Student: The site on this DUF4177 domain-containing protein from Actinomycetes mixes greasy helical side chains with charged groups and loop backbone. How does a minibinder cover the first while satisfying the rest?

Target: MGIFKDAKANTASADAQKAAQAGQTVFVARFNYPATHHGLSGQIADWSVQIQAVESAGWRVEHFSVAADTKGRPEAYVMFRRH

Starting binder: GPSLAEAVRDPGRYSEEELRRAAARSSLRELRAALDELRRRNREYGEFGEEADPYLEEAEQQFEFYGNNVEAKQQALAALLIALFRILRRREAQ

Tutor: Mainly with its fourth and fifth helices. All structures and binding outcomes here are computational predictions, not assay results.

Student: Binder N69 grazes target D15, A79 rests on target I3 and F4, and I82 on I3. Would N69Y/A79G/I82L give me a better binder?

Tutor: No, a far worse one is predicted, with no reliable pose. Glycine may weaken the helix and its packing, but the edits can't be separated.

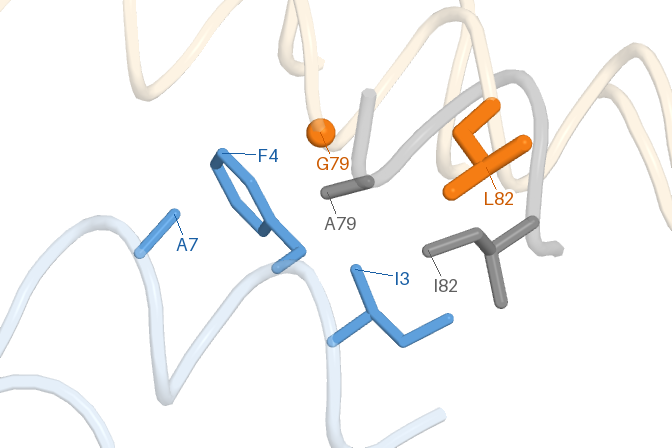
A79G/I82L near target I3, F4 and A7, with old side chains gray, new ones orange and target residues blue. Only one of the repeated predictions is pictured each time, with dashes for its possible hydrogen bonds; the discussion ignores those that don't recur across predictions.

Student: Q75 only brushes target A7, N10 and T11. How does Q75F compare with the parent sequence?

Tutor: Its predicted affinity matches closely, so it isn't kept. The ring lies against A7 and N10, apparently too little gain by itself.

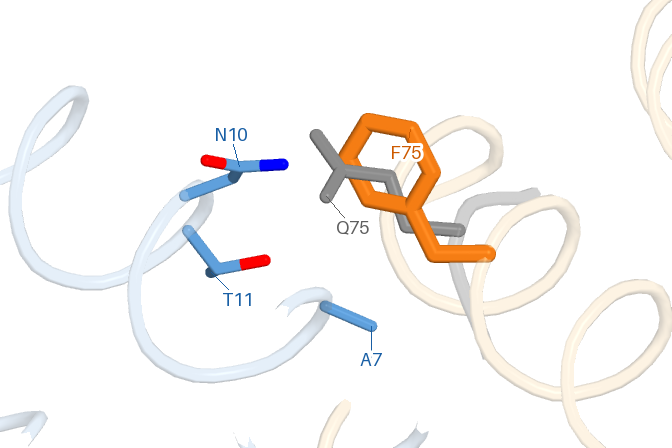
Q75F near target A7, N10 and T11.

Student: Q61 leans on target R73, E71 pairs with target K18, and Q75 is as before. Does binding get worse or better with Q61H/E71T/Q75F?

Tutor: Better, by prediction, and this becomes the parent sequence. H61 hydrogen-bonds to R73, F75 covers target A7, N10 and T11, and T71 gives up the salt bridge. Binder N69 and the F65 backbone gain hydrogen bonds to target D15 and R30, while some loop contacts go. Since Q75F alone is neutral, the other edits probably contribute.

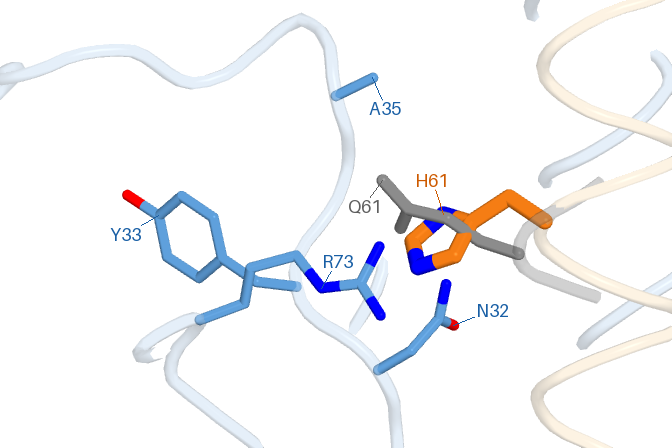
Q61H near target N32, Y33, A35 and R73.

Student: E58 forms a salt bridge with target K8, H61 bonds to target R73, and F65 covers target R30, F31 and N32. Does E58K/H61F/F65L improve affinity?

Tutor: No, predicted affinity is far poorer, and no convincing pose emerges. Lysine would face K8 with like charge, though losing histidine's hydrogen bond or the ring at 65 could also matter.

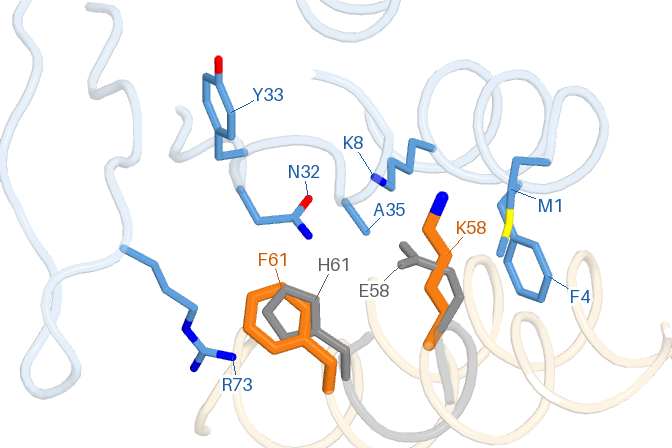
E58K/H61F laid onto the parent's pose, near target M1, F4, K8, N32 and R73.

Student: Y55 sits against target M1 and F4. Does Y55L hold on as well?

Tutor: No, less well in the prediction. Leucine reaches the same residues, perhaps covering them less fully.

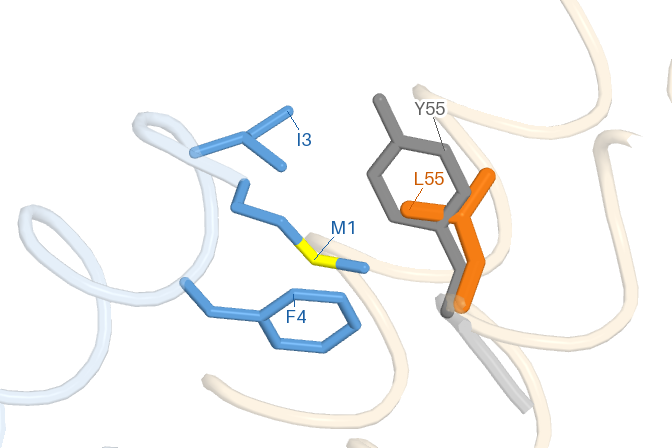
Y55L near target M1, I3 and F4.

Student: V70 has no lasting target contact. What is the net effect of V70L?

Tutor: A predicted loss in binding. Leucine makes no lasting contact either, so the interface doesn't explain it.

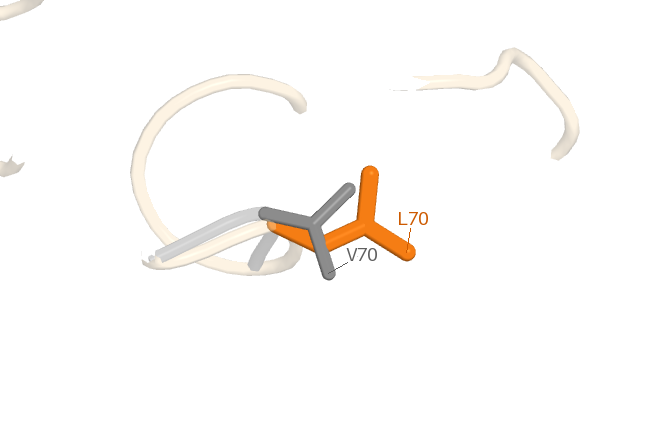
V70L, with no target residue close enough to draw.

Student: A59 touches target F4, F75 covers target A7, N10 and T11, and A76 skims F4 and A7. Would A59P/F75L/A76E be an improvement?

Tutor: No, it is predicted to bind far worse, without a dependable pose. Proline may disrupt the fourth helix, and glutamate would bring charge beside a greasy patch.

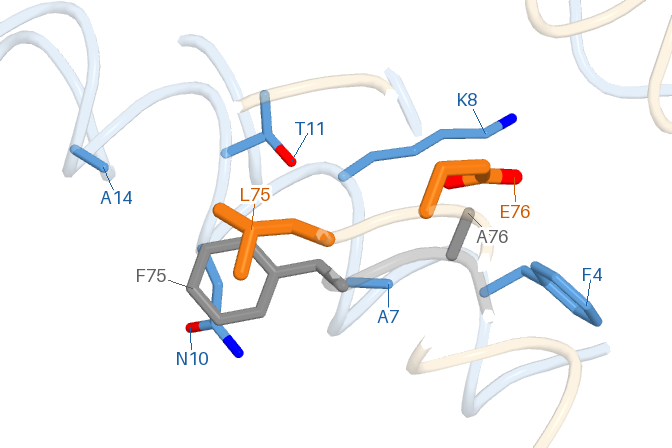
F75L/A76E laid onto the parent's pose, near target F4, A7, N10 and T11.

Student: P54 touches target M1, E58 pairs with target K8, and L80 grazes target F4. How does P54V/E58K/L80I compare?

Tutor: It falls far short in predicted binding, with no trustworthy pose. The recurring charge reversal is a suspect, though again it has company.

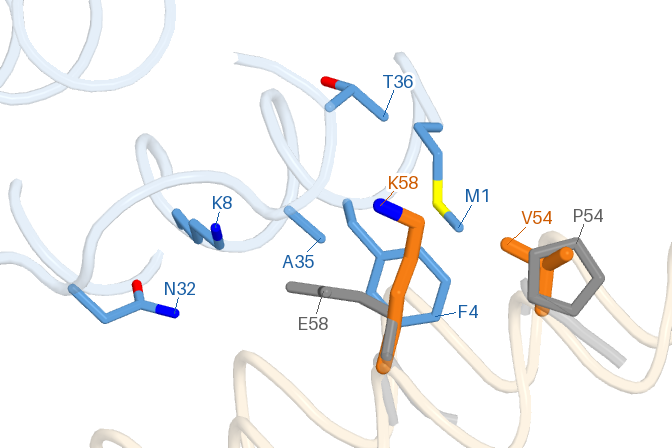
P54V/E58K laid onto the parent's pose, near target M1, F4, K8 and T36.

Student: Y55, E58 and A59 all contact target F4. Is binding worse or better with Y55F/E58P/A59G?

Tutor: Far worse, the prediction says, and the pose is unresolved. Adjacent proline and glycine probably destabilize the helix, besides removing K8's partner.

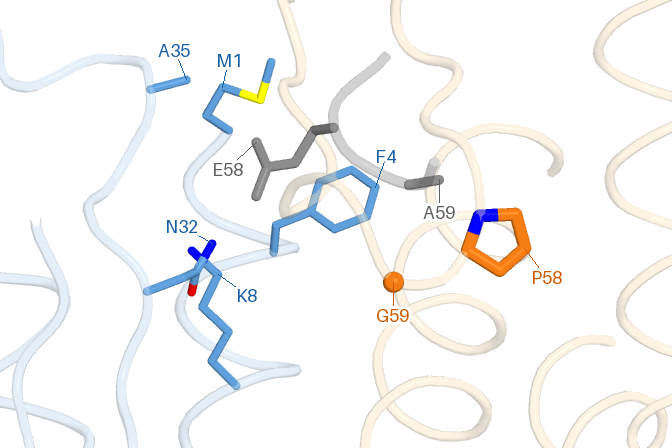
E58P/A59G laid onto the parent's pose, near target F4, K8 and A35.

Student: F75 still spans target A7, N10 and T11. Does F75G give better affinity?

Tutor: No, poorer computed affinity. Glycine scarcely reaches A7, and binder N69 loses its bond to target D15, although some loop contacts return. Lost packing or a floppier helix could be responsible.

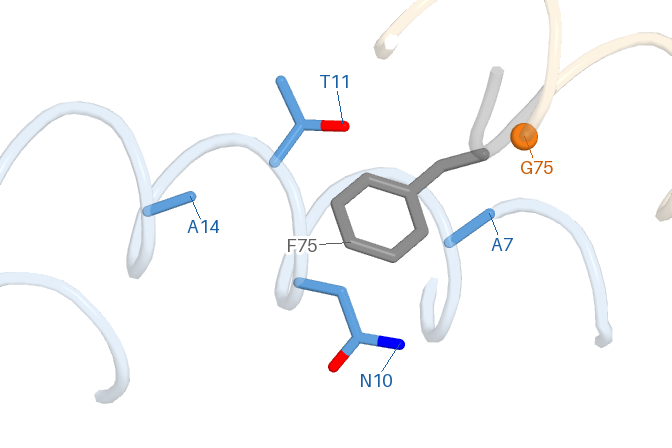
F75G near target A7, N10, T11 and A14.

Student: Y55 meets target M1 and F4, E60 has no stable contact, and E64 pairs with target K71. Does Y55L/E60Q/E64D hold on as well?

Tutor: Yes, and even better by prediction, making it the parent sequence. L55 keeps both contacts, while Q60 and D64 have no steady partner. Binder E58 gains target P34, and H61 reaches target N32 and the Y33 backbone, though F65 loses its hydrogen bond. Y55L alone is unfavorable, so the other edits presumably help, perhaps by resettling the helix against the loop.

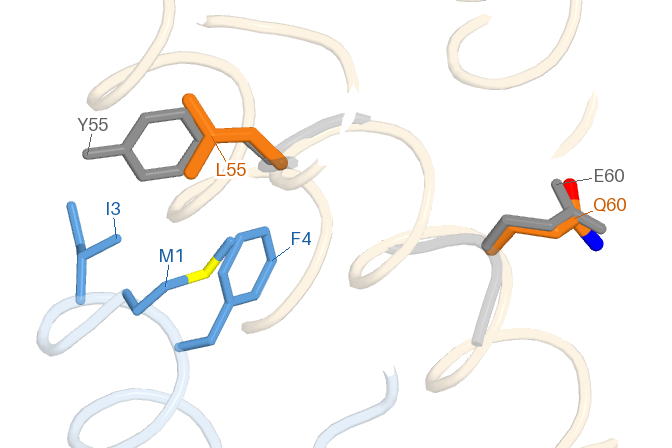
Y55L/E60Q near target M1, I3 and F4.

Student: E58 now bonds to target K8 and the A35 backbone, A59 touches target F4, and A83 grazes target I3. What is the net effect of E58M/A59D/A83E?

Tutor: A large predicted loss, leaving no credible pose. The design removes a paired charge and adds charges beside nonpolar residues, and either might hurt.

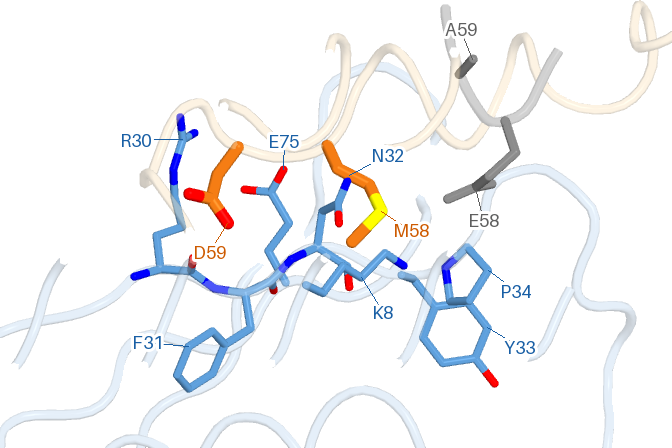
E58M/A59D laid onto the parent's pose, near target K8, N32, Y33 and P34.

Student: L56 has no persistent target contact. Would L56F give a better binder?

Tutor: Yes, a better one is predicted, and it becomes the parent sequence. F56 also stays off the target, but binder F65 regains its backbone bond to target R30. The benefit may be indirect, through the binder's own packing.

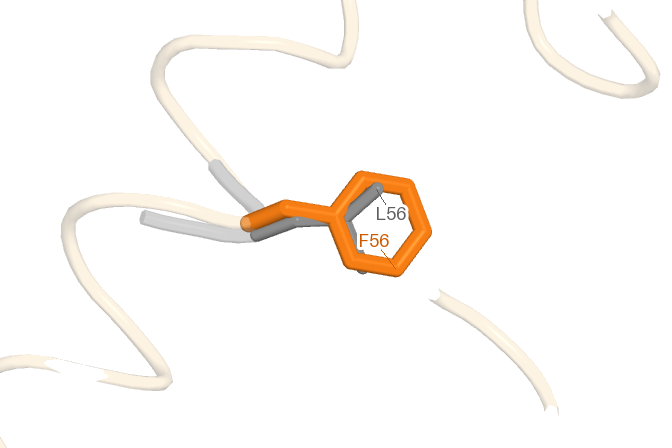
L56F, with no target residue close enough to draw.

Student: P54 rests on target M1 and T36, Q62 touches target K8 and hydrogen-bonds to target N32, and D64 is unpartnered. How does P54E/Q62F/D64E compare?

Tutor: It falls short in predicted affinity. E54 keeps only M1, and E64 finds no partner. F62 contacts target F4, A7 and K8, but the N32 bond and binder E58's salt bridge disappear. The new packing seemingly fails to repay those losses.

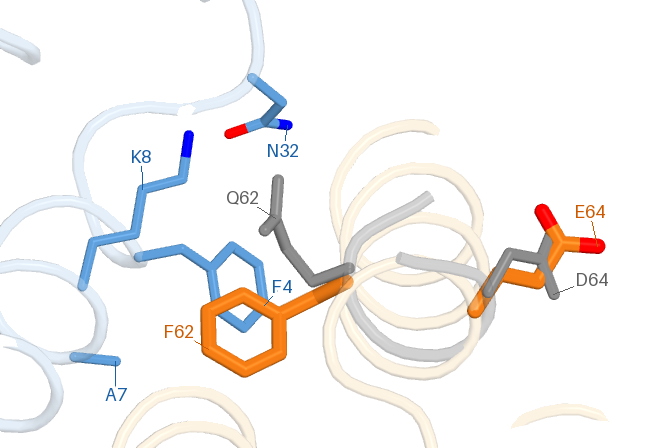
Q62F/D64E near target F4, A7, K8 and N32.

Student: E58 pairs with target K8, A79 lies on target I3 and F4, and R86 brushes I3. Worse or better with E58I/A79H/R86M?

Tutor: Predicted binding is far worse, with no settled pose. Isoleucine can't replace the salt bridge, and histidine may crowd alanine's spot.

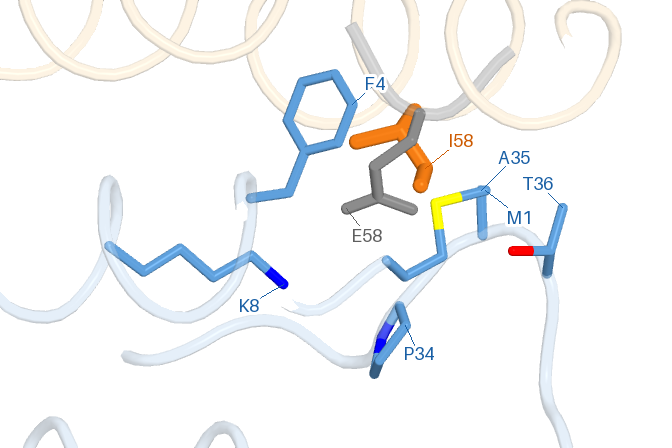
E58I laid onto the parent's pose, near target F4, K8, P34 and A35.

Student: L55 contacts target M1 and F4, F65 target R30 through N32, and I82 target I3. Does L55F/F65L/I82P improve affinity?

Tutor: No, modelled affinity is far poorer and the pose uncertain. Proline could distort the fifth helix, and leucine offers the strand less surface, but neither is tested alone.

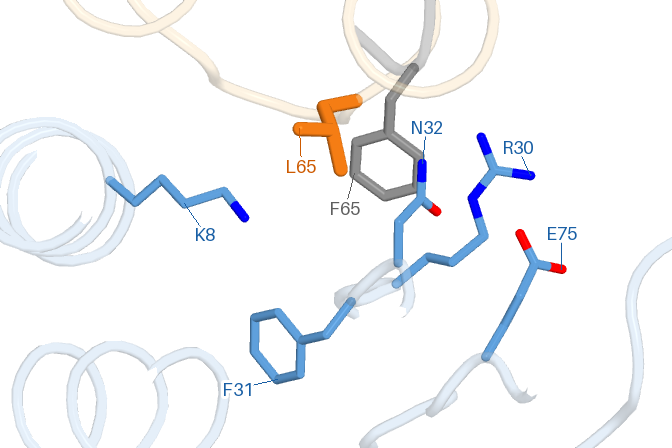
F65L near target R30, F31 and N32.

Student: E58 lies against target F4 and P34, bonding to K8 and the A35 backbone. Does E58R hold on as well?

Tutor: No, it is predicted to hold far less well, and no firm pose appears. This isolates position 58. Arginine probably repels K8 and cannot accept hydrogen bonds as glutamate does, consistent with every other design that replaces E58.

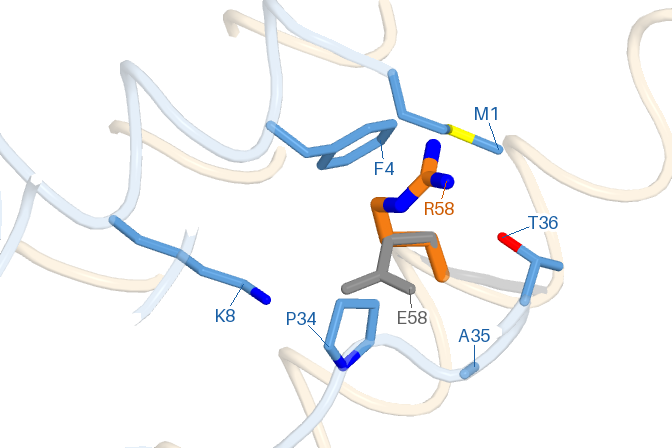
E58R laid onto the parent's pose, near target F4, K8, P34 and A35.

Student: Which design comes out best?

Tutor: The one carrying Y55L/L56F/E60Q/Q61H/E64D/E71T/Q75F, predicted to bind far better than the start, with a confident interface.

Final binder: GPSLAEAVRDPGRYSEEELRRAAARSSLRELRAALDELRRRNREYGEFGEEADPLFEEAQHQFDFYGNNVTAKQFALAALLIALFRILRRREAQ

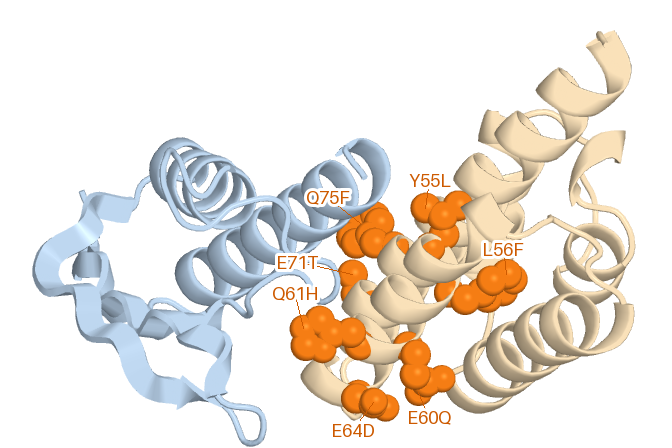
The final complex, target pale blue and binder pale orange, with side chains that differ from the start as orange spheres.

Student: So what does this target want?

Tutor: The predictions favor glutamate at binder position 58, facing target K8, with hydrogen-bonding H61 and Q62 at the loop around target N32. They favor nonpolar cover for target M1, I3 and F4, supplied by binder P54, L55, L80, I82 and the small A59 and A79, although most of these are never tested singly. Aromatic F65 lies over target R30 through N32, and F75 over target A7, N10 and T11. Away from the interface, they prefer phenylalanine at 56 and valine at 70. Avoid positive charge at 58, and be wary of proline or glycine within the contact helices and of new charges beside the greasy patch.